# Shaping a nanobody against an SgcJ/EcaC family oxidoreductase

How can a binder cover greasy side chains that lie among charged ones? This site on an SgcJ/EcaC family oxidoreductase from an Actinomycetes bacterium mixes methionines, leucines and phenylalanines, which favor burial, with acidic residues that are costly to strip of water.

Target sequence: MTVAEVDAVAQAFHDGVANRDAAGLASLYAENGRFLPAGMEPCEGRTEIQSAMQQLLDMGARSLDVEPLDVREAGDMTIEYGRYTLGIEPEGGEAMTEIGKYVVVHEAQQDGSTKIVLDIFNSNTPAG

Starting nanobody (VHH): EVQLVESGGGLVQAGGSLRLSCVASGINLGNNGVAWYRQPPGNERDWVATIFLGFRVEADSVKGRFTVSRDNAKNTLYLQMNSLEPEDTATYYCWDRKMKIWGQGTLVTVSS

Here is the predicted structure of the unmutated complex.
């Protein structure tokens, strides 16, 4: 992937959260993609990922900034390490910010698109 | 039947500690966004703490004093409350986002 293509995916995450578009967020993943939140079993496939994205929005996510920091090519795959900043306002709560890091693997598809096949992330906030 | 049952409330002096539990049955909490809310006497329900997708967030009023956690093997949500203040007096409720259900609540009274 080019720098512009990586930045376009980062923008799509930003826009998907701002527009509360769980289906649009899930469409960034391959049909067999994996979404790997800490402290739970993997979300496998677009249906489970869309449910996780809906949960993200419903639990108070309002904004998401994604900053790619290192991008490496390996054949049909692009490995991306980056930082995210998630704005959260729980119902009845105040606005707050969660900062974390991720590793995402993008894979070229037969139709010429590129989709996320693996996405692991975790917060920088100490576990207590 | 899906049910959330809170326990661990009681009377405690200011500066004390309590640990609240919310045990779920009929639903697996490990897959859900779950939260603690509290309702002070004569007031509206206030958000306390939330776990979802590996995120753990606490309200500023309780940050550093309260810790939310989850034990997936016991299907239980916890709230560890330290350095309790009279303003923490409330009925504490567990909430599950997926089923949109509340527990029955557990009363915490903090005396000065």

Numbering is sequential along each chain and follows no antibody scheme. All structures and binding effects are computed rather than measured, and could be mistaken. Each step changes the best design so far, the incumbent, and is judged against it.

## G30D

Is G30D a predicted gain, loss or neutral change for binding? A large loss.

In CDR1, G30 only grazes target G39 and M40. The aspartate sits near target E41, so repulsion between carboxylates is a plausible cause in this setting.

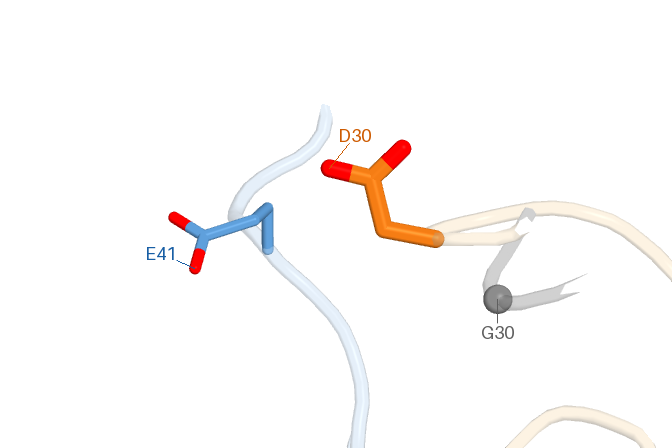
G30D beside target E41, with the old residue gray, the new orange and the target blue. These views use one predicted model apiece and draw its polar contacts as dashes; the description keeps to bonds found in a majority of the models.

## G33D/F55Y

Does G33D/F55Y strengthen or weaken the modelled association? It weakens it greatly.

In the incumbent, the backbone of CDR1's G33 hydrogen-bonds to target Q55, and CDR2's F55 rests against target Y84, L86, E98 and F121. The variant cannot be placed reliably. Either new polar group might be costly to bury.

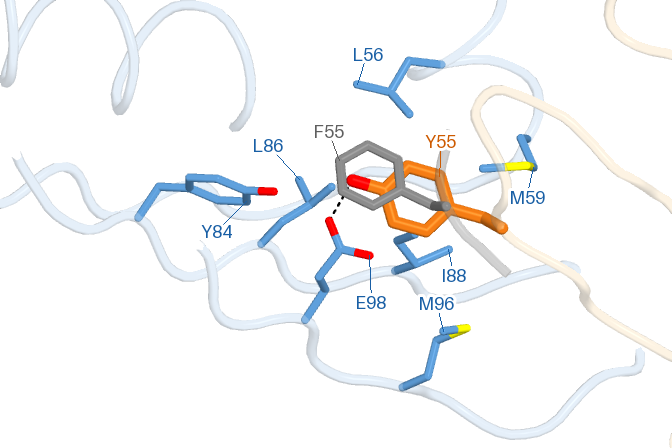
F55Y with target Y84, L86, I88 and E98.

## N32D/G33R/V57I/E58N

Is the predicted effect of N32D/G33R/V57I/E58N on affinity positive, negative or null? Strongly negative.

Binder position 32 loses its faint touch on target Q55, while R33 bonds to that glutamine's backbone. In CDR2, position 57 trades target M96 and E98 for M59, I88 and P90, and binder N58 adds a backbone hydrogen bond with target E94. CDR3's R97 leaves target M59. These mixed shifts identify no single culprit.

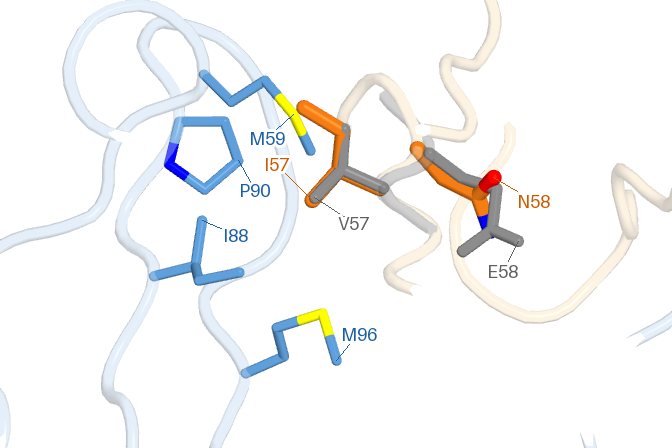
V57I/E58N near target M59, I88, P90 and M96, with the old binder superimposed on the new pose.

## G54S/R97K

Does G54S/R97K count as a gain, a loss or neutral for computed binding? A heavy loss.

CDR2's G54 originally brushes target A38, and R97 lies against target D58 and M59. Lysine keeps the charge but lacks arginine's flat guanidinium. With no dependable model of the complex, neither change can be singled out.

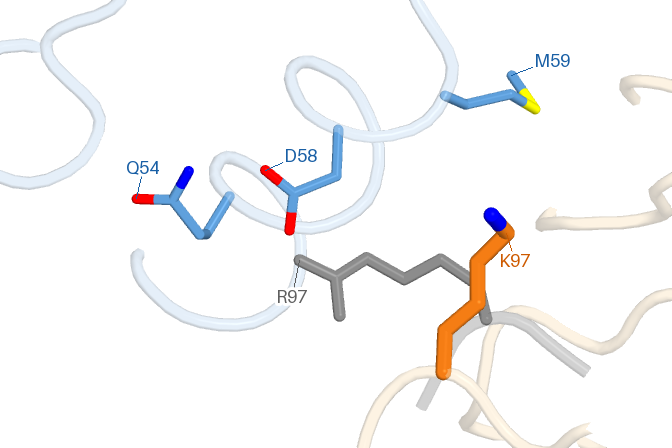
R97K with target Q54, D58 and M59.

## L53R

Is L53R expected to tighten or loosen the association? To loosen it sharply.

CDR2's L53 nestles among target P37, M40, A52, Q55 and L56. Arginine yields no trustworthy pose, probably because this largely nonpolar pocket cannot compensate a buried charge.

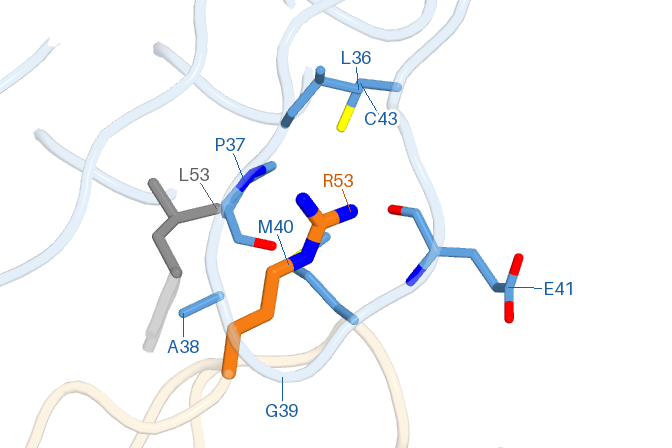
L53R overlaid on the earlier pose, near target P37, M40 and E41.

## N31S/L53W

Is the effect of N31S/L53W on modelled affinity positive, negative or null? Very negative.

Before the change, CDR1's N31 makes a backbone hydrogen bond to target Q55 and L53 occupies the pocket. Afterward, the binder's placement is uncertain. Tryptophan may be too bulky, though the serine could contribute.

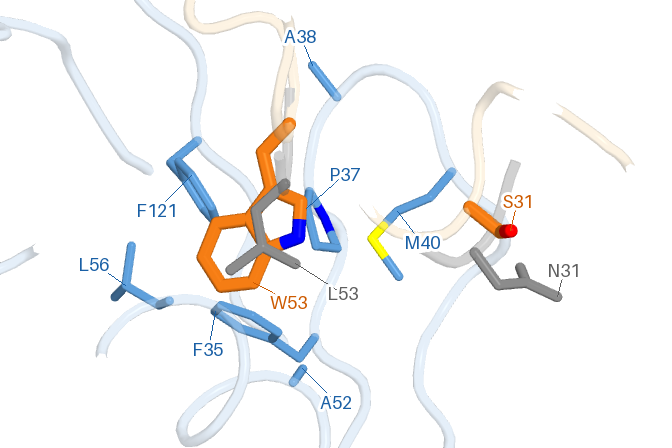
N31S/L53W with target F35, P37, M40 and L56.

## L53M

Does L53M bring a predicted gain, a loss or neither? A gain, and it becomes the incumbent.

Methionine keeps target P37, A52 and L56 and reaches F35, while packing against M40 and Q55 recedes. Its flexible, unbranched chain may thread farther into the pocket. Binder N31 and D60 also gain hydrogen bonds to the backbones of target E41 and G92, respectively.

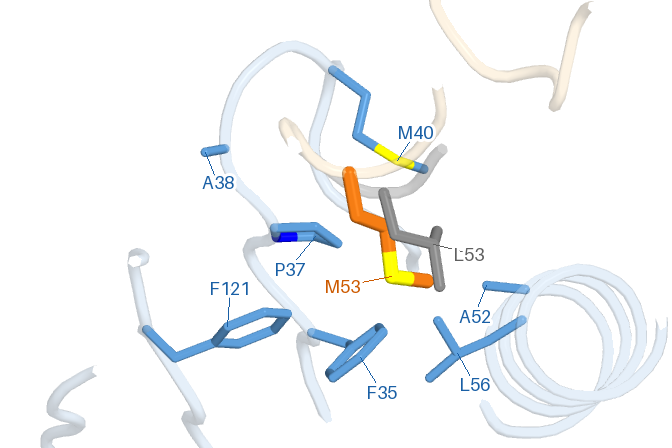
L53M among target F35, P37, A52 and L56.

## M53F

Does M53F weaken or strengthen the computed association? It weakens it severely.

The ring keeps methionine's partners and adds target M40 and F121. However, binder F55 loses target F121, and binder N31 loses its bond to target E41. A rigid ring may touch more of the pocket while displacing its neighbors.

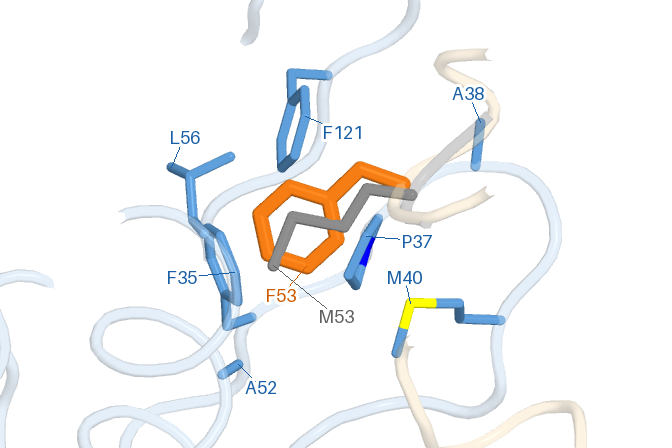
M53F among target F35, M40, L56 and F121.

## N31K/G33L

Is the expected effect of N31K/G33L on affinity positive, negative or null? Positive, and both changes are carried forward.

K31 gives up a hydrogen bond to target E41 but still leans on it, and forms a salt bridge with target E48. L33 retains the backbone bond to target Q55 and adds packing against Q55 and M59. Binder N28 and G30 gain hydrogen bonds with target E41. Charge pairing and added burial could both help.

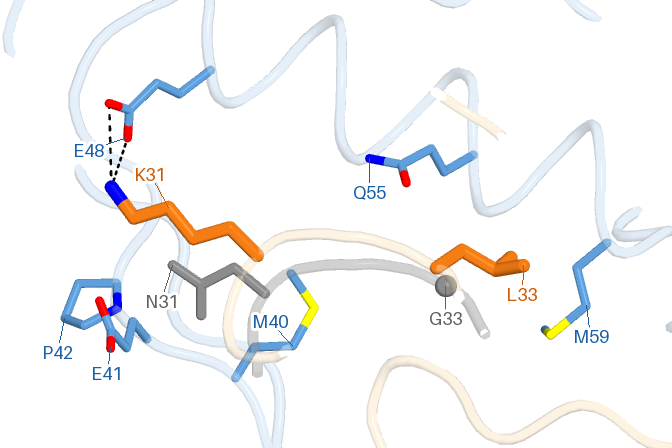
N31K/G33L with target E41, E48, Q55 and M59.

## K31R/M53L

For modelled binding, is K31R/M53L a gain, a loss or neutral? A large loss.

Arginine preserves the contact with target E41 and the bridge to E48. Leucine keeps target F35, P37, M40 and L56 but loses A52, which binder F52 picks up. Such small differences hardly explain the drop, although its direction matches the earlier preference for methionine.

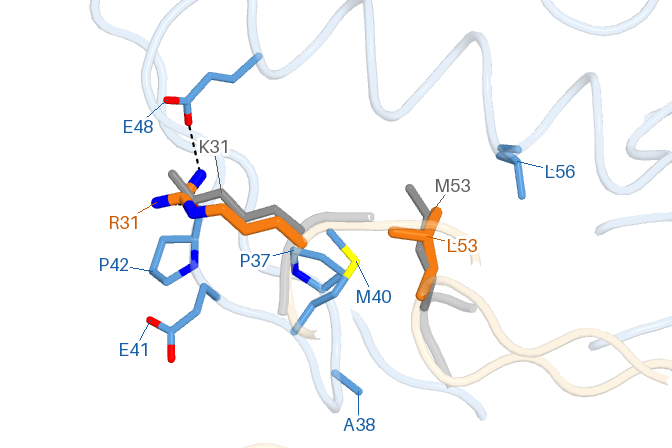
K31R/M53L with target P37, M40, E41 and E48.

## N32D/F52T/G54Y/R56E

Does N32D/F52T/G54Y/R56E strengthen or weaken predicted binding? It weakens it drastically.

Binder N32, G54 and R56 make only glancing contacts, whereas CDR2's F52 presses on target M40, Q55, L56 and M59. Removing that ring is a reasonable suspect, but the variant has no reliable pose to examine.

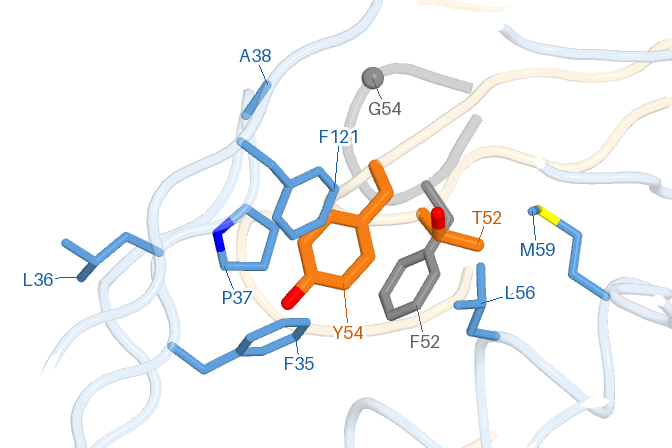
F52T/G54Y overlaid on the earlier pose, near target A38, L56 and M59.

## G30F/K31T/F52T/V57I

Is the computed effect of G30F/K31T/F52T/V57I on affinity positive, negative or null? Strongly negative.

No convincing complex emerges. The changes remove the F52 ring and the lysine that pairs with target E48. They also alter G30, backbone-bonded to target E41, and V57, which meets target M59, I88, P90 and M96. Several losses may combine.

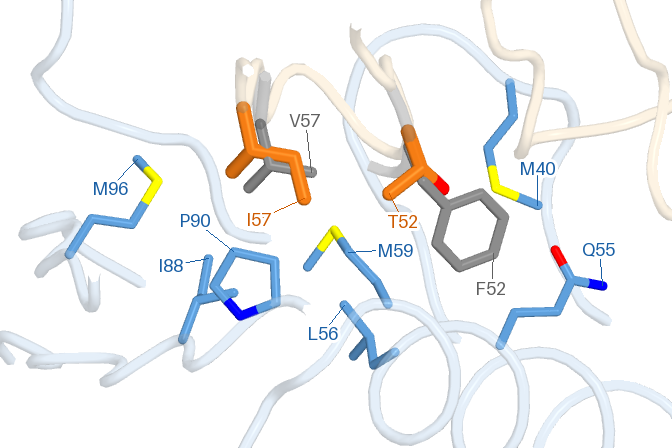
F52T/V57I with target L56, M59, I88 and P90.

## G30D/N32H/G54S/E58Q

Is G30D/N32H/G54S/E58Q a gain, a loss or neutral for predicted binding? A gain, so all four join the incumbent.

D30 lies against target M40 and E41 and bonds to the latter's backbone. S54 settles onto target A38 with a backbone-to-backbone hydrogen bond, while H32 and Q58 remain peripheral. Binder K31 adds target M40, P42 and C43, though binder M53 loses target A52.

G30D and G54S both appeared in earlier losses, so their surroundings seem to matter. No single change can claim the credit.

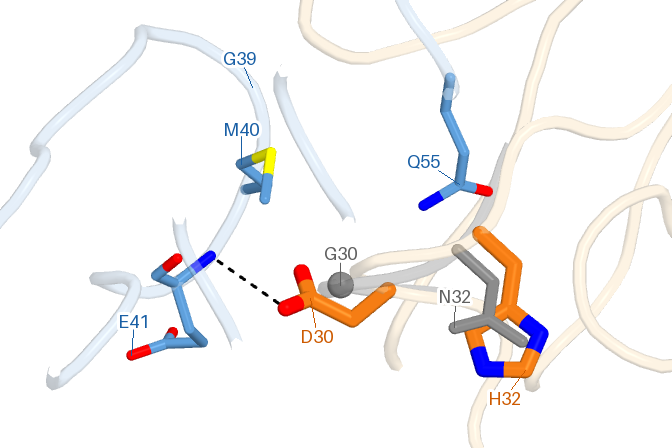
G30D/N32H with target G39, M40, E41 and Q55.

## L33Y

Does L33Y tighten or loosen the modelled association? It loosens it.

Tyrosine keeps leucine's backbone bond and its packing against target Q55, D58 and M59, while binder K31 loses target C43. The larger ring finds no new partner and may nudge CDR1 aside.

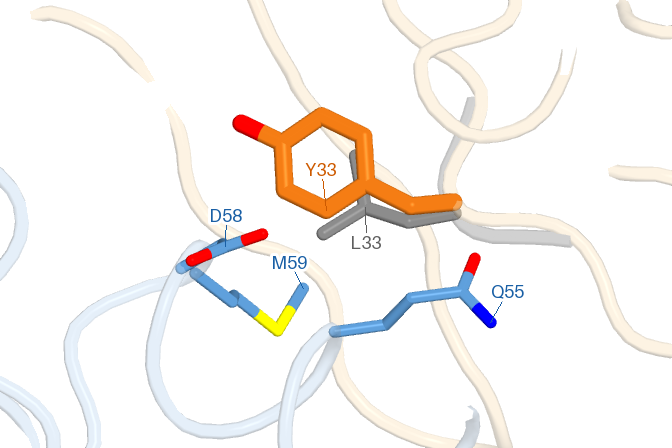
L33Y beside target Q55, D58 and M59.

## D30S/F55I/V57L/R97G

Is the predicted effect of D30S/F55I/V57L/R97G on affinity positive, negative or null? Roughly null, and the incumbent stays.

S30 merely skims target M40 and E41, and G97 forfeits a salt bridge with target D58. I55 keeps target M59, I88 and E98 but loses L56 and L86, while binder L57 adds target I88. Either the lost contacts matter little or new packing offsets them.

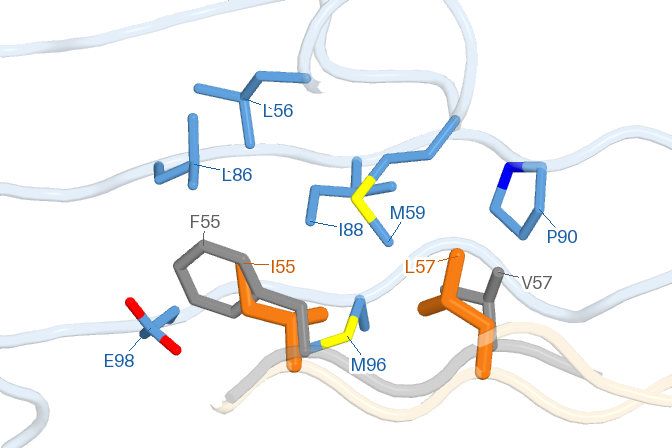
F55I/V57L with target M59, L86, I88 and E98.

## L33I/V57P

Does computed binding show a gain, a loss or neither with L33I/V57P? A steep loss.

Isoleucine preserves the contacts with target Q55, D58 and M59. Proline keeps target P90 but loses M59 and M96, and binder W47 and T50 also shed contacts. Proline's constrained backbone is the likelier cause, though it is not tested alone.

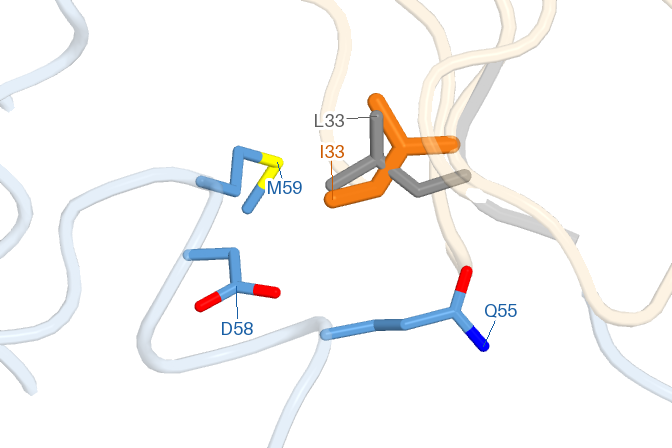
L33I beside target Q55, D58 and M59.

## F52K

Is F52K predicted to strengthen or weaken the association? To weaken it greatly.

F52 covers target A52, Q55, L56 and M59 on one face of a helix. With lysine, no credible pose remains, suggesting that a charged chain cannot replace the ring on this mostly nonpolar surface.

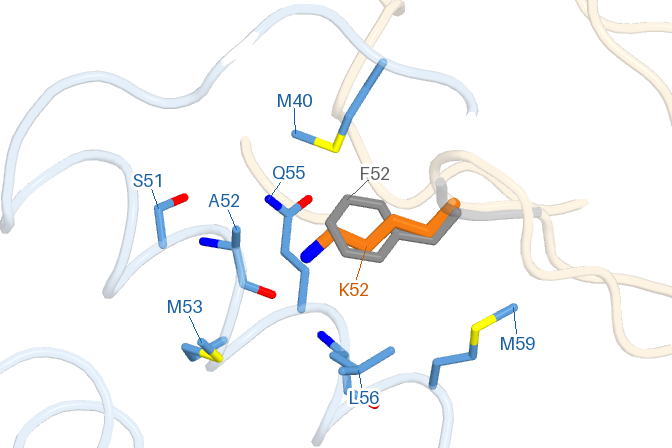
F52K overlaid on the earlier pose, near target A52, Q55, L56 and M59.

## D30N/T50I/F52W/A59P

Is the effect of D30N/T50I/F52W/A59P on expected affinity positive, negative or null? Very negative.

N30 holds target E41 but loses M40, which binder W52 adds to the old ring's contacts. In CDR2, I50 nearly lets go of target M59, and P59 stays marginal. Binder K31, L33 and K63 each lose packing. Crowding by tryptophan is possible, but the contacts do not settle it.

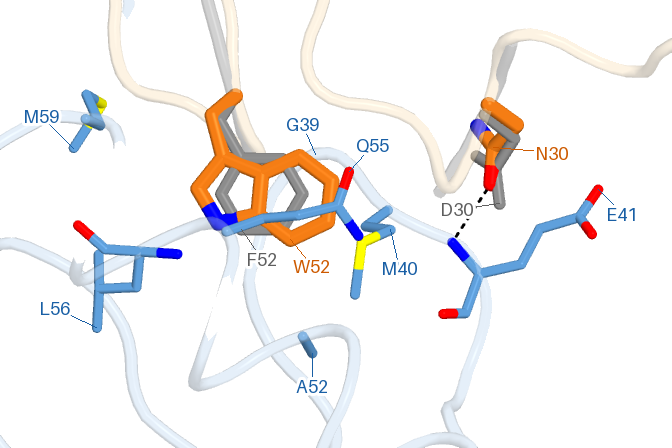
D30N/F52W with target M40, E41, L56 and M59.

## The resulting design

The best design carries G30D/N31K/N32H/G33L/L53M/G54S/E58Q. It is predicted to bind far better than the start, with a confidently modelled interface.

Its sequence: EVQLVESGGGLVQAGGSLRLSCVASGINLDKHLVAWYRQPPGNERDWVATIFMSFRVQADSVKGRFTVSRDNAKNTLYLQMNSLEPEDTATYYCWDRKMKIWGQGTLVTVSS

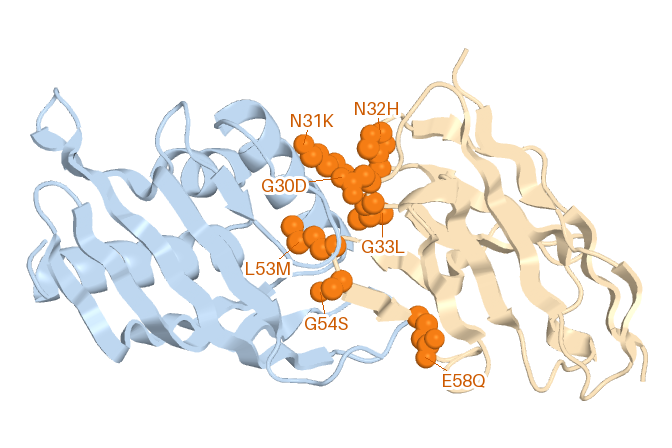
The whole complex, with the target pale blue, the binder pale orange and side chains that differ from the start as orange spheres.

## What this target wants

The predictions favor a closely fitted nonpolar core in CDR2: phenylalanine at 52 against the target helix, and flexible methionine at 53 reaching target F35, P37 and M40. Hydrophobic residues at binder 55 and 57 cover the patch around target M59 and I88, with some latitude in shape. Leucine at binder 33 extends the cover.

Around that core, they favor lysine at binder 31 facing target E48, and small residues at 30 and 54 that hydrogen-bond to the target backbone. Framework W47, D60 and K63 hold the target loop from P90 to E94. Binder R97 pairs with target D58, though it appears dispensable in one combination.

The predictions disfavor positive charge at binder 52 or 53 and aromatic rings at 33 or 53. Resizing 52 or putting proline at 57 also looks risky, though only combined changes show it. Aspartate at binder 30, beside target E41, fares badly alone and is favored only alongside other changes.